# Redesigning a nanobody against a DUF3052 protein

The target was a DUF3052 domain-containing protein from a Flavobacteriaceae bacterium.

Target sequence: MTKRSSTTPLYKKLGITNDSNILVLNSPKSYIDFFSDFPVNVNIHITENRRQFEFIHVFVQTTEELEMFFKIAKKSLNNKGLLWISWPKKTSKIVSELDKFMILKYGLANGLVDTKVVSVDENWSGHKFVVRLCDRG

Starting nanobody, numbered sequentially: QVKLQESGGGLVQPGESLTLSCAVSVRISSLKFAGWYRQAPGKQREMVASIFSSGWKIYLDSVKGRFTVSRDNTKNTVKLQMNSLKPEDTAIYYCNALRLTSSGDEEYWGQGTQVTVSS

Structure prediction before any mutation:
Amino acid sequence: MTKRSSTTPLYKKLGITNDSNILVLNSPKSYIDFFSDFPVNVNIHITENRRQFEFIHVFVQTTEELEMFFKIAKKSLNNKGLLWISWPKKTSKIVSELDKFMILKYGLANGLVDTKVVSVDENWSGHKFVVRLCDRG
Amino acid sequence: QVKLQESGGGLVQPGESLTLSCAVSVRISSLKFAGWYRQAPGKQREMVASIFSSGWKIYLDSVKGRFTVSRDNTKNTVKLQMNSLKPEDTAIYYCNALRLTSSGDEEYWGQGTQVTVSS
Repeated sequence: MTKRSSTTPLYKKLGITNDSNILVLNSPKSYIDFFSDFPVNVNIHITENRRQFEFIHVFVQTTEELEMFFKIAKKSLNNKGLLWISWPKKTSKIVSELDKFMILKYGLANGLVDTKVVSVDENWSGHKFVVRLCDRG
Repeated sequence: QVKLQESGGGLVQPGESLTLSCAVSVRISSLKFAGWYRQAPGKQREMVASIFSSGWKIYLDSVKGRFTVSRDNTKNTVKLQMNSLKPEDTAIYYCNALRLTSSGDEEYWGQGTQVTVSS
């Protein structure tokens, strides 16, 4: 079999680096279980504290969850950090009213800039947001 | 073809109110979302308010509590009630909508209506 297709590992697509502290909110399973390969020395926090994070990943199934966890994530996000918001795919068994347009518009309305969307796994999509350059300061 | 026609713009004093209206040429129930963007001179266009088919509404942080987006399915209109207007709200306001079709999702824009809040 030729290896012509390039498959970037999920951790690279998400931007998780070695020796980091990350915040993961409302994950449907152990976060490590999404990955076939994972960086070394990553501390996965599952509840917020008073520290700032350069990487946050939030999983949501309803608009209520989106609003609640977004507030937590935004307060915890370093101004150079990455915020991933994941919601169930239409093809998932998880019933959800959320779609890519709701996630996009919500992030934009709340002071963030979108960059890309990826597939996290067969059930979850993820949308990457960053702080606007004019708000980094 | 979906047509969006804005009305209700104008010149007002700070603290006054305006209601923008957007007539939509198809049933509003066929839209995934409708709402409003604005663009001030020299600035990027920004989302102001959107209402989704579920009734969920989102607002730009700077207009929360002052602006209200709504829809009237009977009249096929989307409205933006703008209260406590400030000079920084001065912009061209655009109606925006997404229609679900059998061939894909299609996004539409109106021609814009000027809102000017005097300094």

Every structure and binding outcome described here came from prediction rather than measurement.

## The aromatic residues of CDR1 and CDR2

The first design, Phe33→Met/Trp56→Phe/Asp105→Val, ranked far worse than the starting sequence. Phe33 in CDR1 had rested against target Phe101 and Lys105, while Asp105 in CDR3 had only grazed target Phe101. Trp56 in CDR2 had covered target Thr63, Leu66, Met102 and Tyr106 and hydrogen-bonded to target Glu67. The new complex could not be modelled reliably, so the loss of aromatic surface was only a plausible explanation.

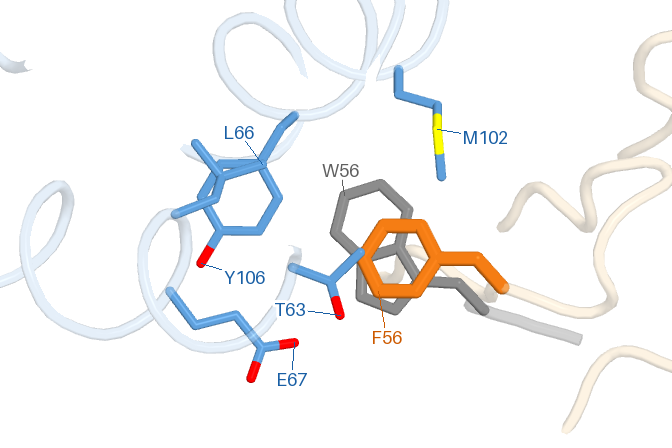
Trp56→Phe, with the old side chain in gray, the new one in orange, and target Thr63, Leu66, Glu67, Met102 and Tyr106 in blue. Here and below, any dashes link polar atoms that lie close in one sampled model; the discussion ignores those that don't recur across predictions.

Leu31→Ile/Trp56→Phe/Lys57→Ala was predicted to be deleterious. Binder positions 31 and 57 made no lasting contact before or after. Phe56 reached only target Thr63 and Met102 and, lacking tryptophan's ring NH, lost the hydrogen bond to target Glu67. The smaller ring was the likeliest cause, although it was never tested alone.

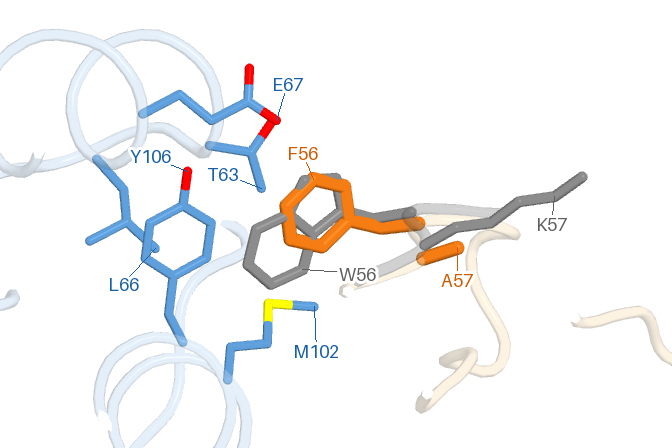
Trp56→Phe/Lys57→Ala beside target Thr63, Leu66, Glu67, Met102 and Tyr106.

Phe52→Gly, in CDR2, came out behind in the prediction. The ring had lain against target Phe101, Met102 and Lys105, and glycine kept none of those contacts. Binder Phe33 picked up target Met102, apparently too little to make up for the missing nonpolar surface.

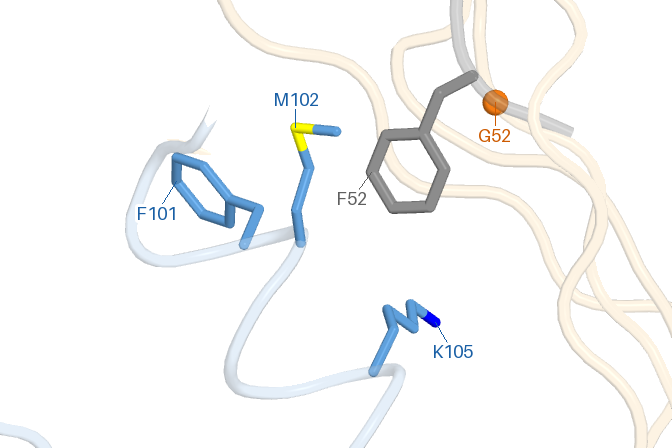
Phe52→Gly with target Phe101, Met102 and Lys105.

## Around target Phe101 and Met102

Ser54→Tyr was computed to be unfavorable. This CDR2 serine had just brushed target Met102, and the much larger tyrosine found no stable partner. The extra bulk added no packing, though the contacts did not explain why it did harm.

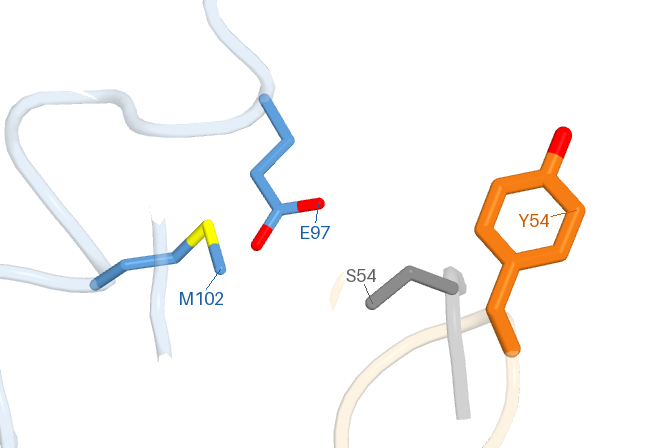
Ser54→Tyr near target Glu97 and Met102.

In CDR3, Leu98→Ile ranked worse than the parent sequence. Both isomers touched target Phe101. Elsewhere, binder Trp56 gained packing against target Glu67, while framework Asp61 lost its salt bridge to target Lys74. Branching closer to the backbone may have shifted how the nanobody sat.

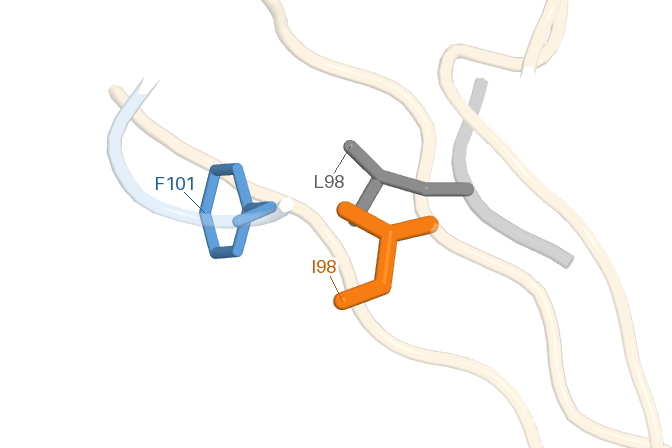
Leu98→Ile beside target Phe101.

Lys32→Tyr/Phe33→Tyr/Ile58→Val was predicted to be deleterious. In CDR1, Lys32 had formed a salt bridge with target Asp99; tyrosine instead hydrogen-bonded to that residue and leaned on both it and target Phe101. Binder Tyr33 kept the phenylalanine's partners, while Val58 in CDR2 lost target Lys105. Giving up the charge pair may have been costly, but its effect was not isolated.

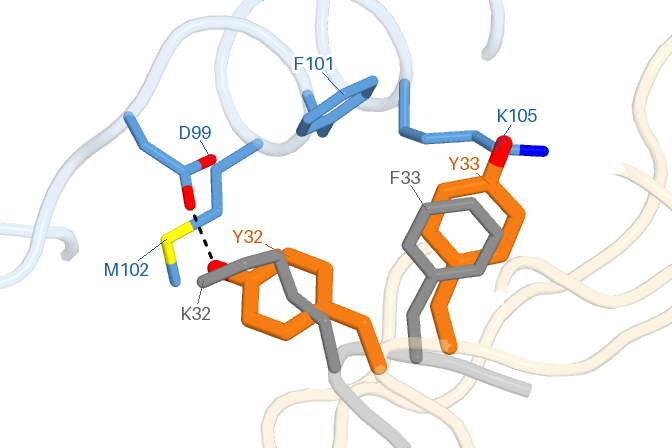
Lys32→Tyr/Phe33→Tyr with target Asp99, Phe101, Met102 and Lys105.

Ser54→Asp came out behind the parent sequence. In place of serine's glancing contact with target Met102, it put a negative charge near target Glu97, and the bridge from binder Asp61 to target Lys74 disappeared. Repulsion probably contributed, but since uncharged tyrosine also ranked worse, the position may simply suit a small, neutral residue.

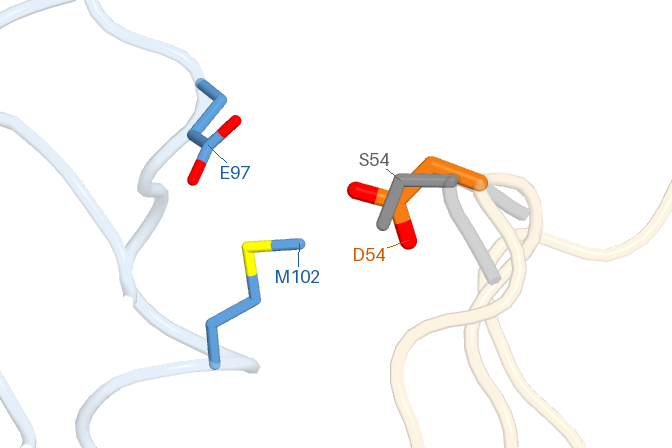
Ser54→Asp near target Glu97 and Met102.

## CDR2 beside target Lys105

On its own, Ile58→Val was predicted to be beneficial, and this design became the parent sequence. Isoleucine had touched target Lys105 and Tyr106, whereas valine, one carbon smaller, kept only the tyrosine. The contacts offered no reason for the gain. The result did suggest that the earlier design containing Val58 had suffered from one or both of its new CDR1 tyrosines.

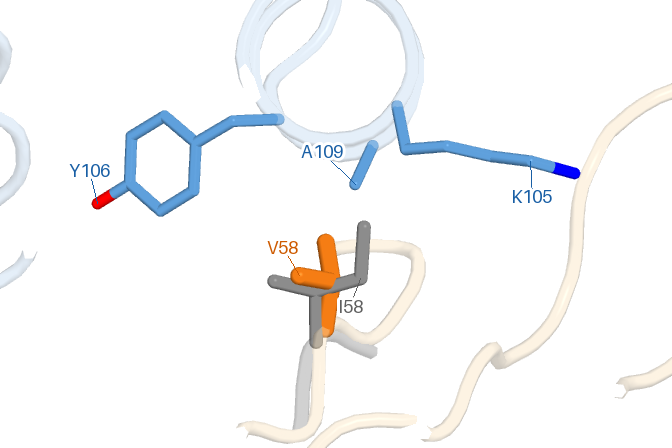
Ile58→Val with target Lys105, Tyr106 and Ala109.

Phe52→Asp was computed to be strongly unfavorable. No dependable binding arrangement emerged, so the aspartate's contacts were unknown. Together with the glycine result, this suggested that the patch formed by target Phe101, Met102 and Lys105 needed a large nonpolar partner. A carboxylate would be expensive to strip of water there, even with a lysine nearby.

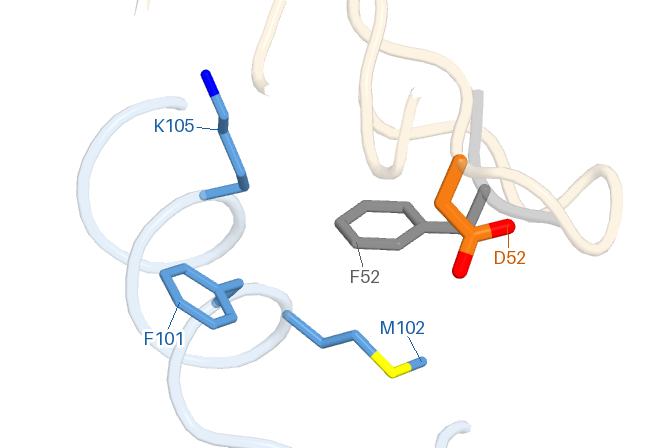
Phe52→Asp with target Phe101, Met102 and Lys105.

## The CDR3 loop and binder position 58

Leu100→Val, in CDR3, was predicted to be neutral and was not kept. Leucine had only skimmed target Phe101 and valine made no persistent contact, so there seemed little to lose in this parent sequence.

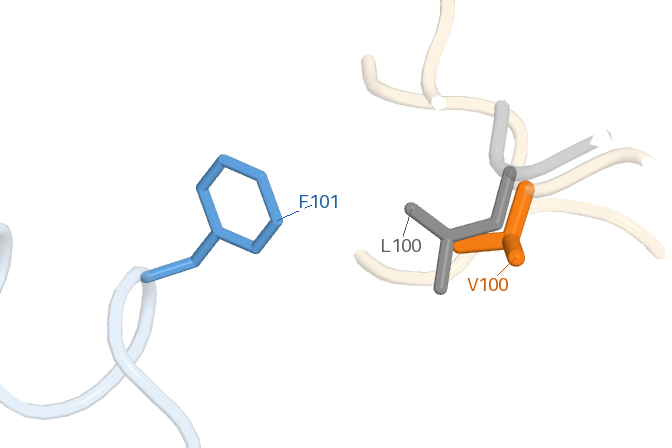
Leu100→Val near target Phe101.

Val58→Ile/Gly104→Asp/Glu106→Ser ranked better, and all three replacements were carried forward. The restored Ile58 regained target Lys105, while CDR3 positions 104 and 106 had no consistent target contact in either form. Because valine had earlier outranked isoleucine, the gain probably came from the CDR3 pair. Removing a flexible glycine and relocating a negative charge might have changed the loop's preferred shape, but the contacts did not establish this.

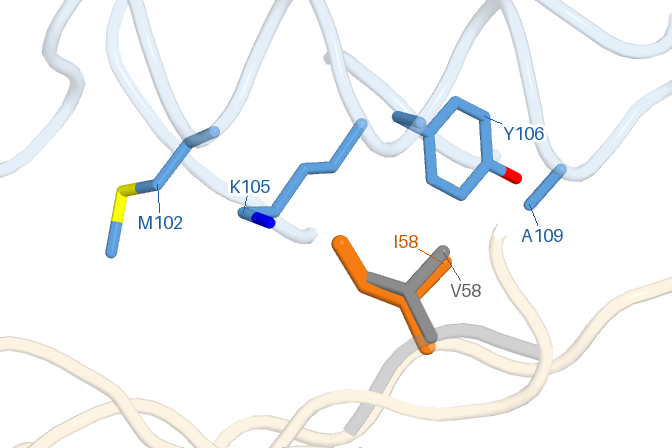
Val58→Ile with target Met102, Lys105, Tyr106 and Ala109.

Leu100→Val was then tried in the new parent sequence and came out far behind in the prediction. Neither side chain held a steady contact, but binder Asp105 lost its packing against target Phe101. Valine branches next to the backbone and may have been harder for the altered loop to accommodate. Whatever the cause, the same replacement had gone from neutral to strongly deleterious once the surrounding sequence changed.

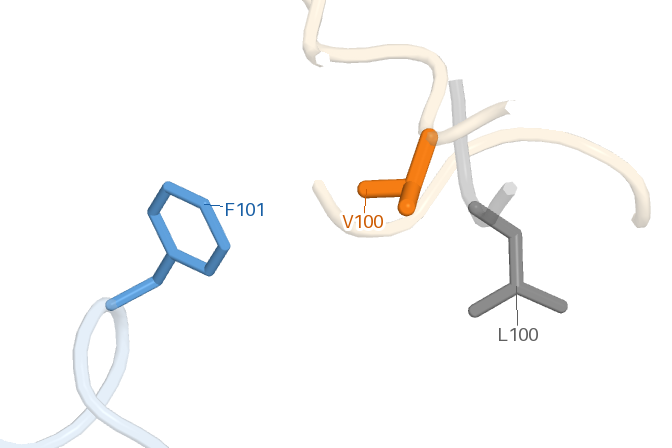
Leu100→Val near target Phe101, with the old binder superimposed on the new pose.

Leu98→Gly was computed to be favorable and joined the parent sequence. It removed the leucine's contact with target Phe101, but other CDR3 contacts rearranged. Binder Leu100 settled against target Asp99 and Phe101, and binder Asp105 moved from target Phe101 to target Lys100. A backbone hydrogen bond between framework Asp61 and target Ala109 was lost. Glycine plausibly gave the loop room or flexibility that neither leucine nor isoleucine allowed.

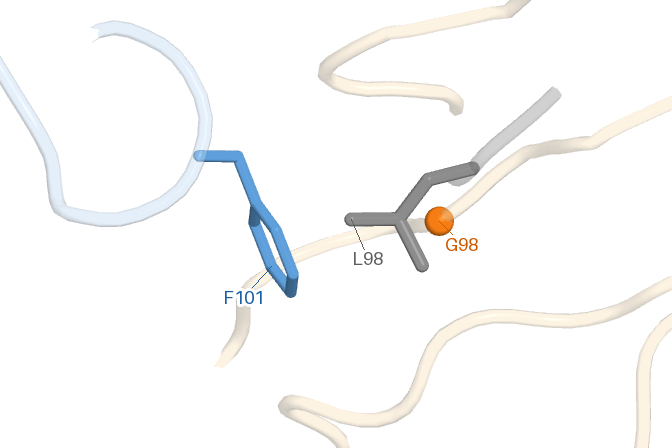
Leu98→Gly beside target Phe101.

Ile58→Val/Leu100→Gly/Ser106→Met ranked about level, leaving the parent sequence unchanged. Val58 again gave up target Lys105, and Met106 lost serine's faint contact with target Phe101. Gly100 exchanged leucine's packing for a backbone hydrogen bond to target Lys90. Meanwhile, binder Lys32 gained a hydrogen bond to the backbone of target Glu97 and a contact with target Met102. These gains and losses may have cancelled out.

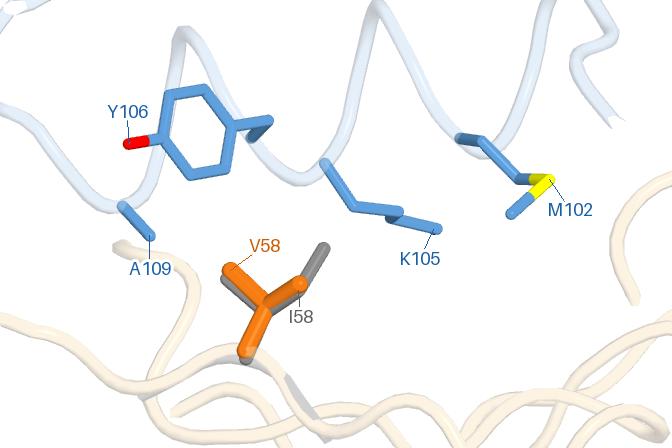
Ile58→Val with target Met102, Lys105, Tyr106 and Ala109.

Asp105→Ile was predicted to be strongly deleterious. The aspartate had lain against target Lys100 and formed a salt bridge with it. Isoleucine contacted target Phe101 instead, and binder Glu107 lost its own contact with that ring. In this version of CDR3, nonpolar packing appeared to be a poor substitute for the charge pair.

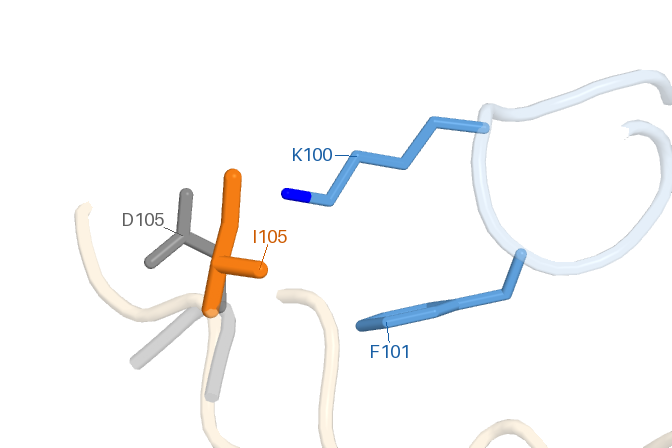
Asp105→Ile with target Lys100 and Phe101.

## CDR2 and CDR3 along the target helices

Phe52→Tyr/Trp56→Leu/Leu100→Phe ranked far worse. Tyr52 hydrogen-bonded to the backbone of target Phe101 and Met102 but no longer packed against the former. Leu56 retained only target Met102 from tryptophan's broad footprint, and Phe100 lost both of leucine's partners. Binder Ser50 gained a contact with target Lys105. No single replacement could be blamed, though every design that removed Trp56 had fallen behind.

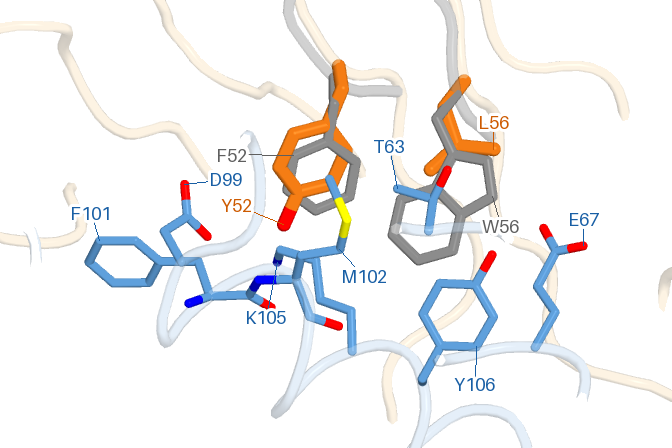
Phe52→Tyr/Trp56→Leu with target Thr63, Glu67, Asp99, Phe101, Met102, Lys105 and Tyr106.

## The whole interface

The best design carried Leu98→Gly/Gly104→Asp/Glu106→Ser, all in CDR3. It ranked far better than the starting nanobody, and its interface was predicted with confidence.

Final sequence: QVKLQESGGGLVQPGESLTLSCAVSVRISSLKFAGWYRQAPGKQREMVASIFSSGWKIYLDSVKGRFTVSRDNTKNTVKLQMNSLKPEDTAIYYCNAGRLTSSDDSEYWGQGTQVTVSS

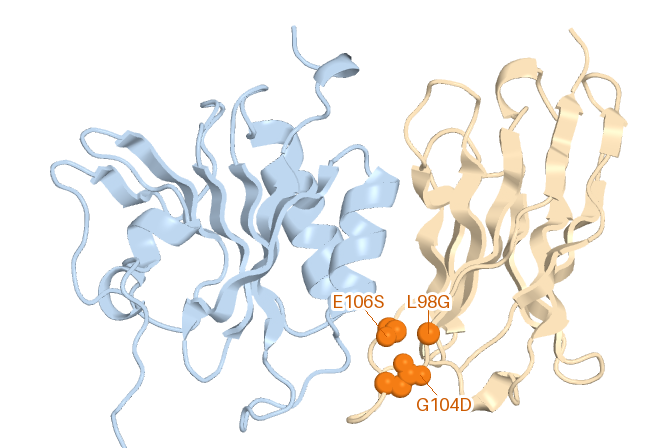
The final complex, with the target in pale blue, the binder in pale orange and the side chains that differ from the start as orange spheres.

The predictions favored a binder that covered the target's helical surface around Phe101, Met102, Lys105 and Tyr106 with aromatic rings: binder Phe33, Phe52 and Trp56, the last also hydrogen-bonding to target Glu67. Isoleucine or valine suited binder position 58, and framework Met47 and Leu60, never varied, extended the patch to target Ala109.

Around that core, the favored design paired opposite charges: binder Lys32 with target Asp99, binder Asp105 with target Lys100, and binder Glu107 with target Lys105, which also hydrogen-bonded to binder Tyr37 and Asn96. CDR3 did best with glycine at 98, leucine at 100 and the Asp104/Ser106 pair.

The predictions argued against shrinking the rings at binder positions 52 and 56, placing bulk or negative charge at 54, and making 105 hydrophobic. Valine at 100 was tolerated in one parent sequence and strongly disfavored in another, so CDR3 replacements are best reassessed whenever their neighbors change.